# Fitting a nanobody to ribosomal protein L34e

How does a binder grip a surface where greasy side chains lie among positive charges and exposed backbone? It has to cover the nonpolar parts while giving any polar group it buries a substitute for water. That is the problem posed by this site on 50S ribosomal protein L34e from a Syntrophomonadaceae bacterium.

Target sequence: MKPKKKVSPKRNEIIRRMGNAIREGNAMLDRYAVRLKEGTRCGVCSREGRTMVRLAYNDGQEAYLGKTCARYVLDYANSDAIS

Starting nanobody: QVQLQESGGGLEQPGGSLRLSCATSGVRFHTAIYGWYRQAPGKQRELVATFRNFGSTNYADFVEGRFTISRDNAKNTVYLQMNGLRPEDTAVYYCHAEEPDVFDRTSENYWGQGTQVTVSS

The predicted pose of the binder on its target:
Amino acid sequence: MKPKKKVSPKRNEIIRRMGNAIREGNAMLDRYAVRLKEGTRCGVCSREGRTMVRLAYNDGQEAYLGKTCARYVLDYANSDAIS
Amino acid sequence: QVQLQESGGGLEQPGGSLRLSCATSGVRFHTAIYGWYRQAPGKQRELVATFRNFGSTNYADFVEGRFTISRDNAKNTVYLQMNGLRPEDTAVYYCHAEEPDVFDRTSENYWGQGTQVTVSS
């Protein structure tokens, strides 16, 4: 019995890009997630959901992240601060 | 385990300067929200300076441009540069960190032990 992993190089690249933007001060997660009125696709995995946190960029762009993907982005952003 | 350790307090004369440091560990440094607070004897703790979105800062009115909050991401350290010190700045200064739990709509709040700043005439 082997666990099935859905690891996407494309998703990992997006996670790294978002996390680096946070680390560099070019993006910021909103303080809290919100319950959106309509289903919205996660900016990392494209899975639809309504409970999302917004990632805002300093140029006005934004993405929405579901719980799991937001955790991956946060963990990557803070990887140099957790030791 | 989160730790905030303030240093750099001491005795100064009016018009003098001090630089406070807050060394952090166990905090998610890049996503936590940092600030400096102070408490004089017999008074309530009050905000001095805090970071806001995208590196902007917020200062209490009494700061009047004399203090500057800053940080060194490589050292996981937050600073308060205090210039033009006055006797009324005498207080214990505390470093504060807030870590939001984004999906649970709660925050963890962490405080240092404080560093004494005394400004005499």

All structures and outcomes here come from computational predictions of the interface, with nothing measured. Residues are numbered sequentially along each chain, not by an antibody scheme, and CDR1, CDR2 and CDR3 are the nanobody's binding loops. Every replacement is made in the best nanobody so far, called the incumbent.

## 1. What does T to L at position 31 do?

The variant is a poorer predicted binder than the starting design. In CDR1, threonine rests against target L74 and hydrogen bonds to target N78. Leucine is bulkier and has no hydroxyl, which may explain the loss, but the variant cannot be placed reliably on the target.

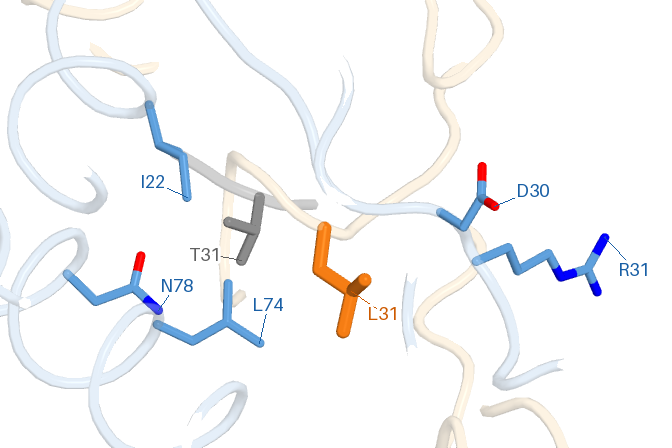
T to L at position 31 near target L74 and N78, with the old side chain gray, the new one orange and target residues blue. Dashes in these pictures mark polar contacts in a single prediction; the text goes by what most predictions agree on, which may be fewer bonds.

## 2. What about V to T at position 27 with F to H at position 54?

The calculation disfavors the pair. The CDR1 valine only grazes target A81, while the CDR2 phenylalanine covers a patch including target A27, M28, Y57 and N58. The variant's pose is uncertain, and neither replacement can be blamed alone.

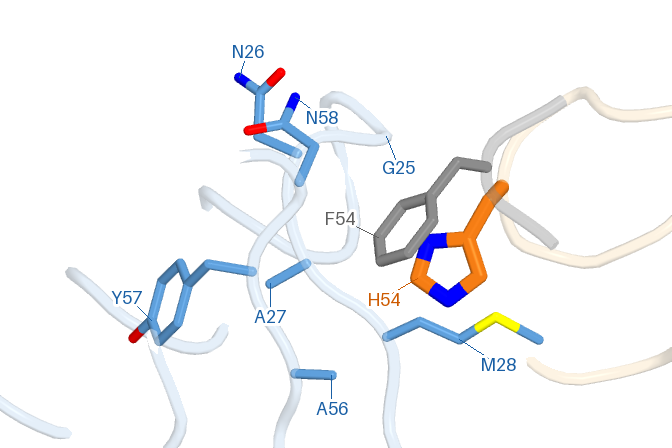
F to H at position 54, overlaid on the earlier pose beside target A27, M28, Y57 and N58.

## 3. How does R to Y at position 105 fare?

It is predicted to be beneficial, and the variant becomes the incumbent. The CDR3 arginine lies against target Y32 and hydrogen bonds to the backbone of target A33. Tyrosine gives up that bond and packs against both residues, suggesting that a broad ring suits this spot. Elsewhere, binder N73 gains a hydrogen bond to the backbone of target R23, and binder N53 leaves target M28.

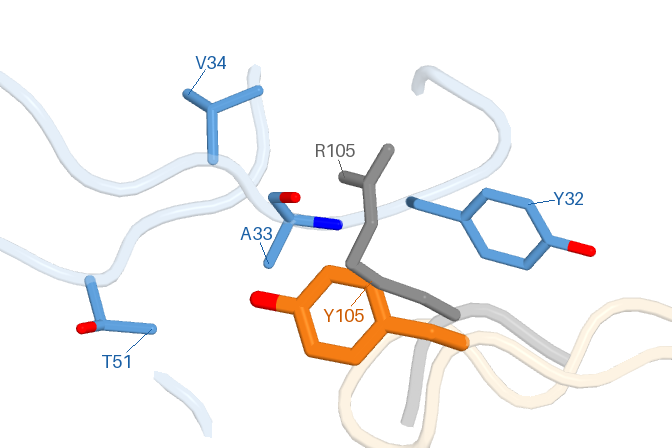
R to Y at position 105, with target Y32 and A33.

## 4. What follows from F to P at position 54 with V to I at position 102?

This variant is a better predicted binder, and both replacements carry forward. Proline abandons the phenylalanine's patch and merely brushes target G25, while nearby binder R52 gains contact with target M28 and a hydrogen bond to the backbone of target L29.

In CDR3, isoleucine keeps valine's backbone hydrogen bond with target A33 and its packing against target Y32 and V53, trading target R31 for L29. Its extra carbon may fill this nonpolar space better, but the two replacements cannot be judged separately.

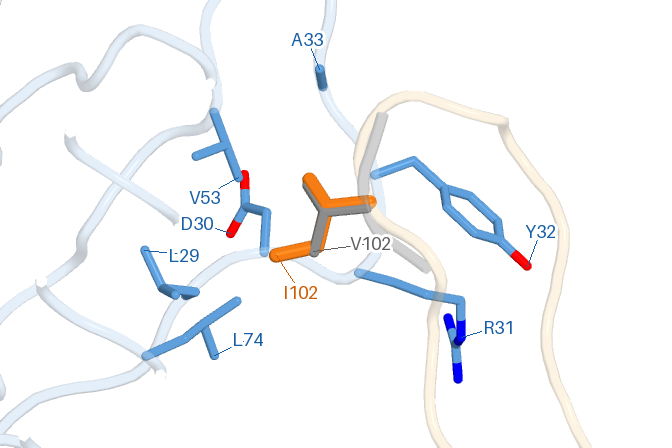
V to I at position 102, among target L29, Y32, A33 and V53.

## 5. What happens with H to Y at position 30?

The variant is predicted to bind more tightly and takes over as incumbent. The CDR1 histidine touches target R23 and N78 and hydrogen bonds to target D80. Tyrosine concentrates on target R23, adding a hydrogen bond to the packing, while its backbone still bonds to target N78. The reach of its hydroxyl plausibly makes it a better partner for arginine.

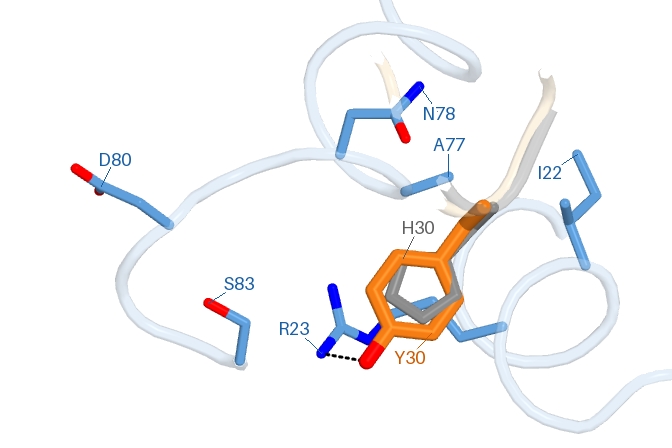
H to Y at position 30, with target R23, N78 and D80.

## 6. How does S to N at position 56 compare?

It is predicted to be neutral, so the incumbent keeps serine. Both small polar side chains touch target M28 from CDR2, and the amide finds no new partner.

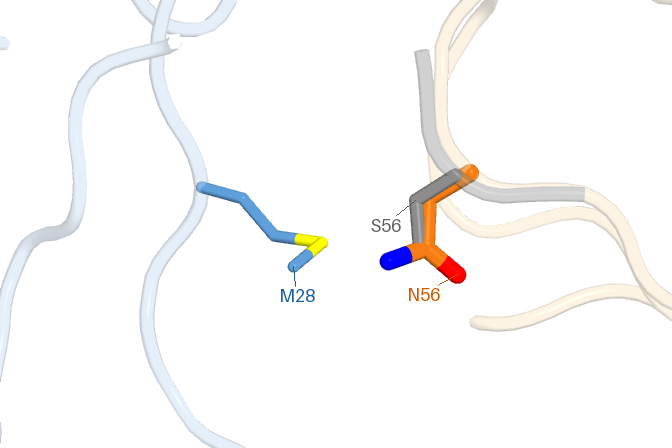
S to N at position 56, beside target M28.

## 7. What does D to E at position 104 do?

The score is about level, and the replacement is not kept. The CDR3 aspartate has no consistent partner, whereas the longer glutamate forms a salt bridge with target K67. An exposed ion pair may only repay the cost of shedding water, and binder I102 also loses contact with target R31.

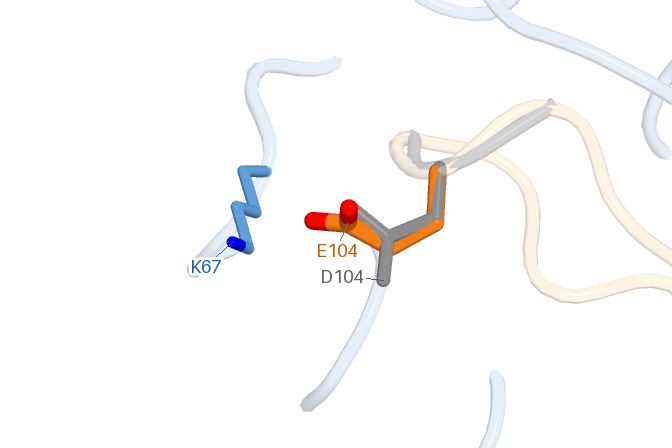
D to E at position 104, beside target K67.

## 8. What about F to E at position 103 with Y to I at position 105?

Together they make a far poorer predicted binder. The CDR3 phenylalanine nestles among target A33, T51, M52, V53, G66, K67 and A70, while glutamate only skims target K67 and R71. Isoleucine retains little of tyrosine's packing, and binder I102 loses its backbone bond with target A33. Putting a charge into a largely nonpolar pocket is probably costly, though either replacement could contribute.

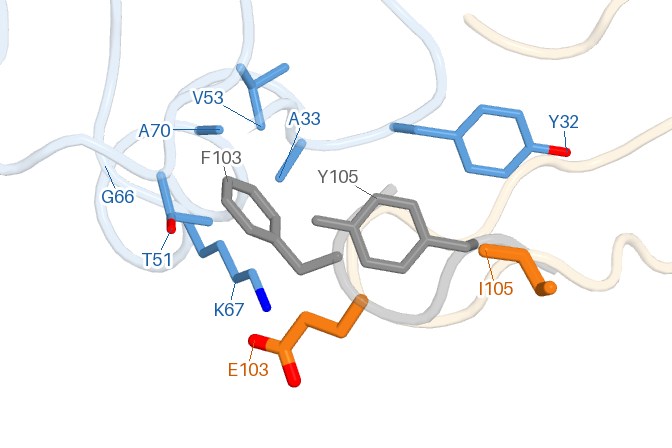
F to E at position 103 and Y to I at position 105, with target Y32, A33, V53 and K67.

## 9. How does Y to H at position 105 fare?

The variant is inferior by the score. Histidine behaves like the original arginine, touching target Y32 and hydrogen bonding to the backbone of target A33 without packing against it. Both trail tyrosine, suggesting that covering this alanine is worth more than bonding to it.

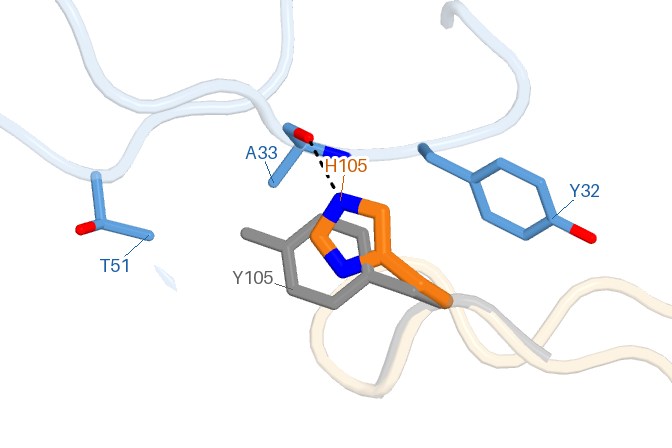
Y to H at position 105, with target Y32, A33 and T51.

## 10. What comes of Y to W at position 30?

Binding is predicted to be weaker. Tryptophan spreads across target R23, A77 and N78 but loses tyrosine's hydrogen bond to the arginine. Binder I33 and P100 also shed contacts, so the larger ring apparently does not repay what it disturbs.

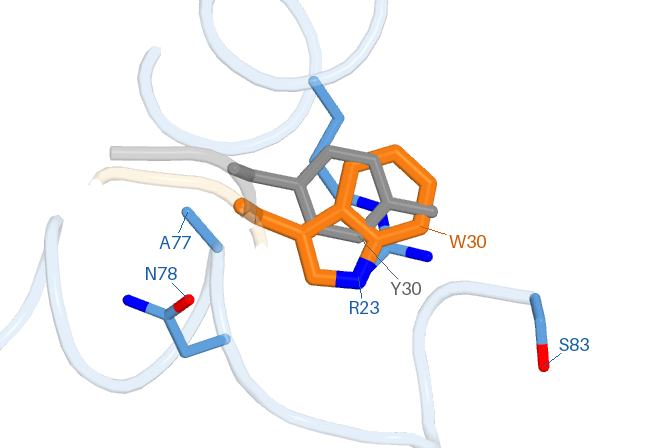
Y to W at position 30, with target R23, A77 and N78.

## 11. What happens with S to W at position 56?

The calculation has no clear preference, and serine stays. Despite its size, tryptophan touches only target M28, as serine and asparagine do. This position seems to have room to spare and little to offer.

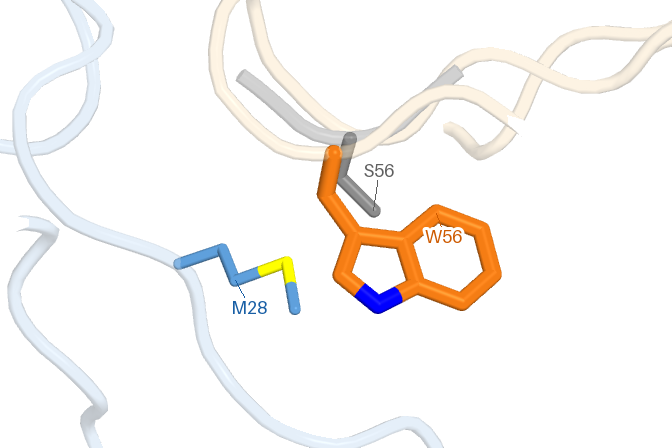
S to W at position 56, beside target M28.

## 12. How does R to L at position 52 compare?

It is predicted to be deleterious. The CDR2 arginine lies along target M28 and hydrogen bonds to the backbone of target L29, although it sits near the like charge of target R31. Leucine cannot make that bond and hardly reaches the methionine. Arginine's contacts appear to outweigh any repulsion.

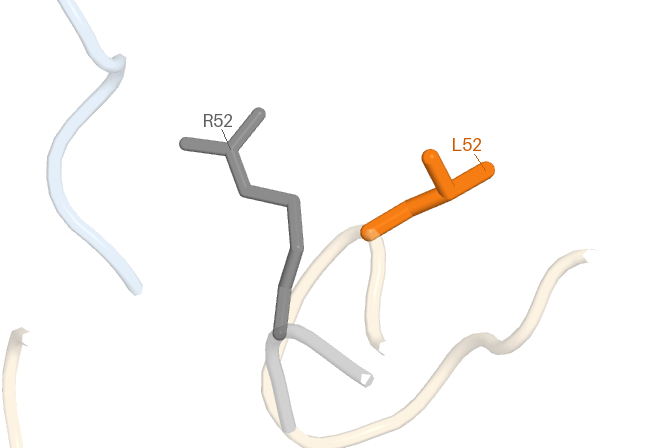
R to L at position 52, with the earlier binder overlaid on the new pose.

## 13. What about R to T at position 52 with F to I at position 103?

The calculation strongly disfavors this variant. Shorter, branched side chains replace both the arginine that reaches target L29 and the ring seated by target V53 and A70. No trustworthy pose emerges, so the new contacts and each replacement's share of the loss are unknown.

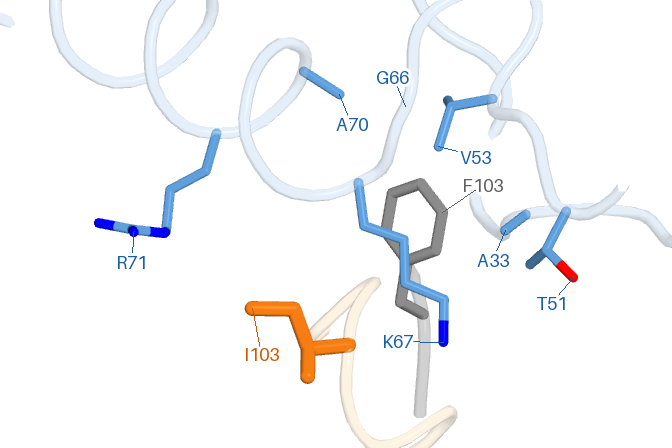
F to I at position 103, with target A33, V53, K67 and A70.

## 14. What does P to T at position 100 do?

The result is a poorer predicted binder. Threonine touches target R31 and Y32 just as proline does, but binder E98 loses its packing against the former and binder S107 its hydrogen bond to the latter. Proline's rigid backbone may hold CDR3 in a shape that serves these neighbors.

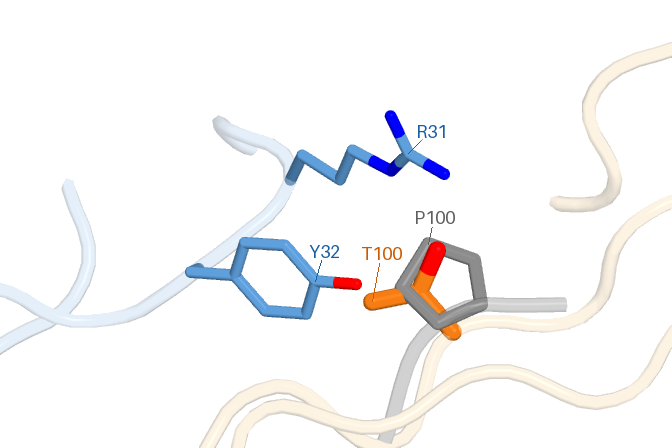
P to T at position 100, with target R31 and Y32.

## 15. How does Y to E at position 30 fare?

The variant is predicted to bind far more weakly. Glutamate could in principle pair with target R23, but the model finds no dependable arrangement for the complex. Opposite charge alone seems a poor substitute for tyrosine's ring and hydrogen bond.

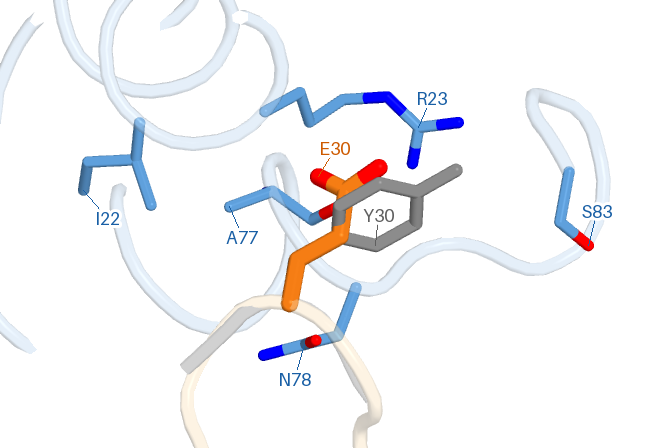
Y to E at position 30, overlaid on the earlier pose near target R23 and N78.

## 16. What comes of F to N at position 29?

It is predicted to be strongly deleterious. Both residues bond to target N78 through their backbone, so direct contacts do not explain the result. The phenylalanine may brace CDR1 from within: without it, binder Y30 loses its hydrogen bond to target R23 and binder T31 leaves target L74.

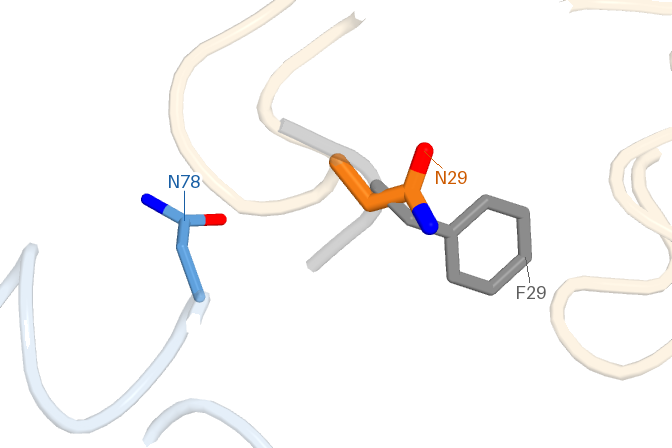
F to N at position 29, beside target N78.

## 17. What follows from P to R at position 54 with T to I at position 106?

This pair is far inferior by the score. In the incumbent, the proline rests on target G25 and the CDR3 threonine scarcely meets target Y32. Arginine might alter the CDR2 turn or add unwelcome charge near a basic target, but with two replacements and no reliable pose, the cause stays open.

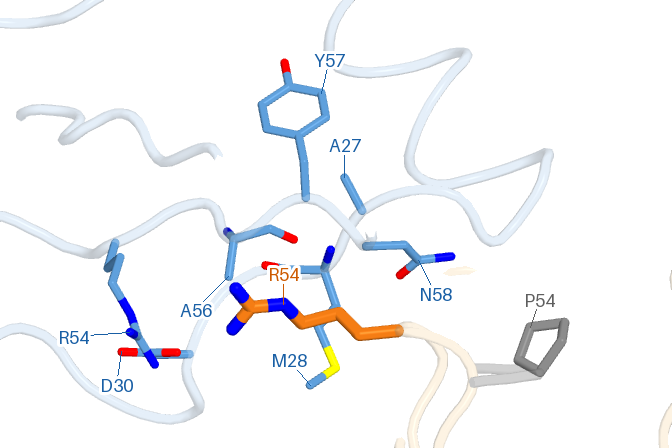
P to R at position 54, overlaid on the earlier pose near target A27, M28, D30 and Y57.

## 18. What happens with F to V at position 103?

The variant is a much poorer predicted binder. Of the whole pocket around phenylalanine, valine keeps only target K67, and binder I102 loses its backbone bond with target A33. New salt bridges to target R71 and D75 do not compensate. Since valine is also nonpolar, the ring's size and shape probably matter.

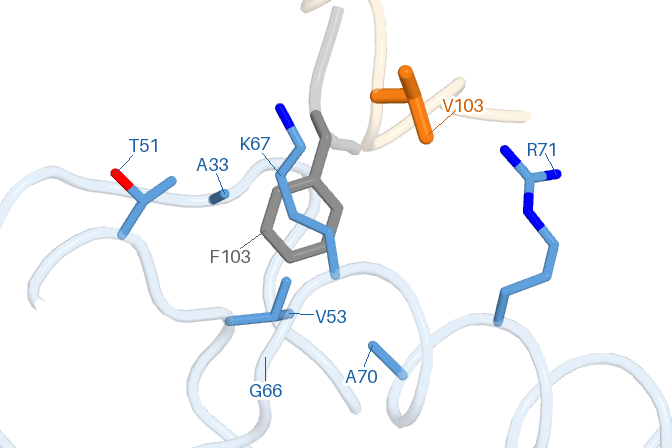
F to V at position 103, with target A33, V53, K67 and A70.

## 19. How does P to I at position 100 compare?

It is heavily disfavored by the calculation. Isoleucine still touches target R31 and Y32, but binder I33 and E98 stop packing against that arginine, and binder Y30 loses its hydrogen bond to target R23. Polar and nonpolar substitutes both fall short, which supports a structural role for proline.

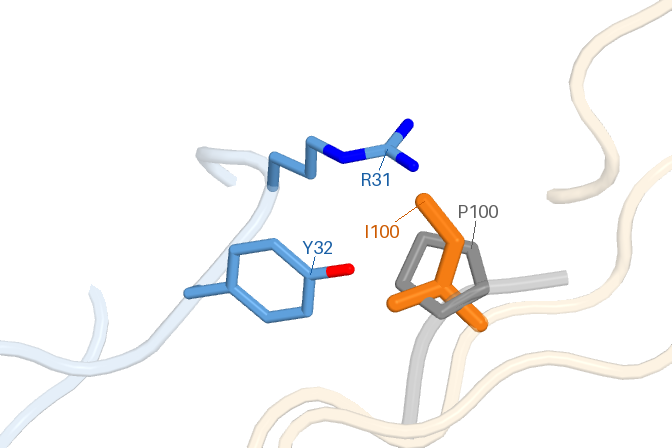
P to I at position 100, with target R31 and Y32.

## What this target wants from a binder

The best design is variant 5, a far better predicted binder than the start. It carries H to Y at position 30, F to P at position 54, V to I at position 102 and R to Y at position 105.

Final nanobody: QVQLQESGGGLEQPGGSLRLSCATSGVRFYTAIYGWYRQAPGKQRELVATFRNPGSTNYADFVEGRFTISRDNAKNTVYLQMNGLRPEDTAVYYCHAEEPDIFDYTSENYWGQGTQVTVSS

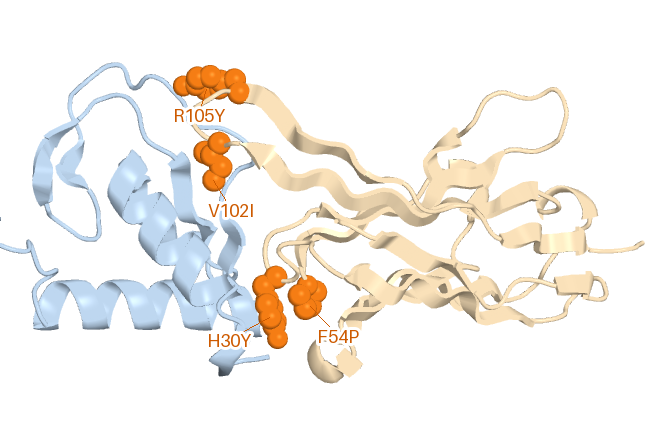
The final complex, with the target pale blue, the binder pale orange and side chains that differ from the start as orange spheres.

In CDR3, the predictions favor aromatic packing on a firmly shaped loop. Binder F103 fills the pocket around target V53 and A70, and binder Y105 covers target Y32 and A33. Binder I102 adds nonpolar contact and a backbone bond to target A33, binder E98 pairs with target R31, and proline at position 100 probably sets the geometry.

In the other loops, they favor well-placed hydrogen bonds backed by packing: binder Y30 with target R23, binder T31 with target N78, and binder R52 with the backbone of target L29. Binder F29 seems to support CDR1, while binder P54 and I102 are supported only as a pair.

The calculations argue against shrinking the ring at position 103, putting an acid at position 30, or replacing the apparent loop supports at positions 29 and 100. Extra bulk at position 56 and a salt bridge from position 104 are tolerated but bring no predicted gain.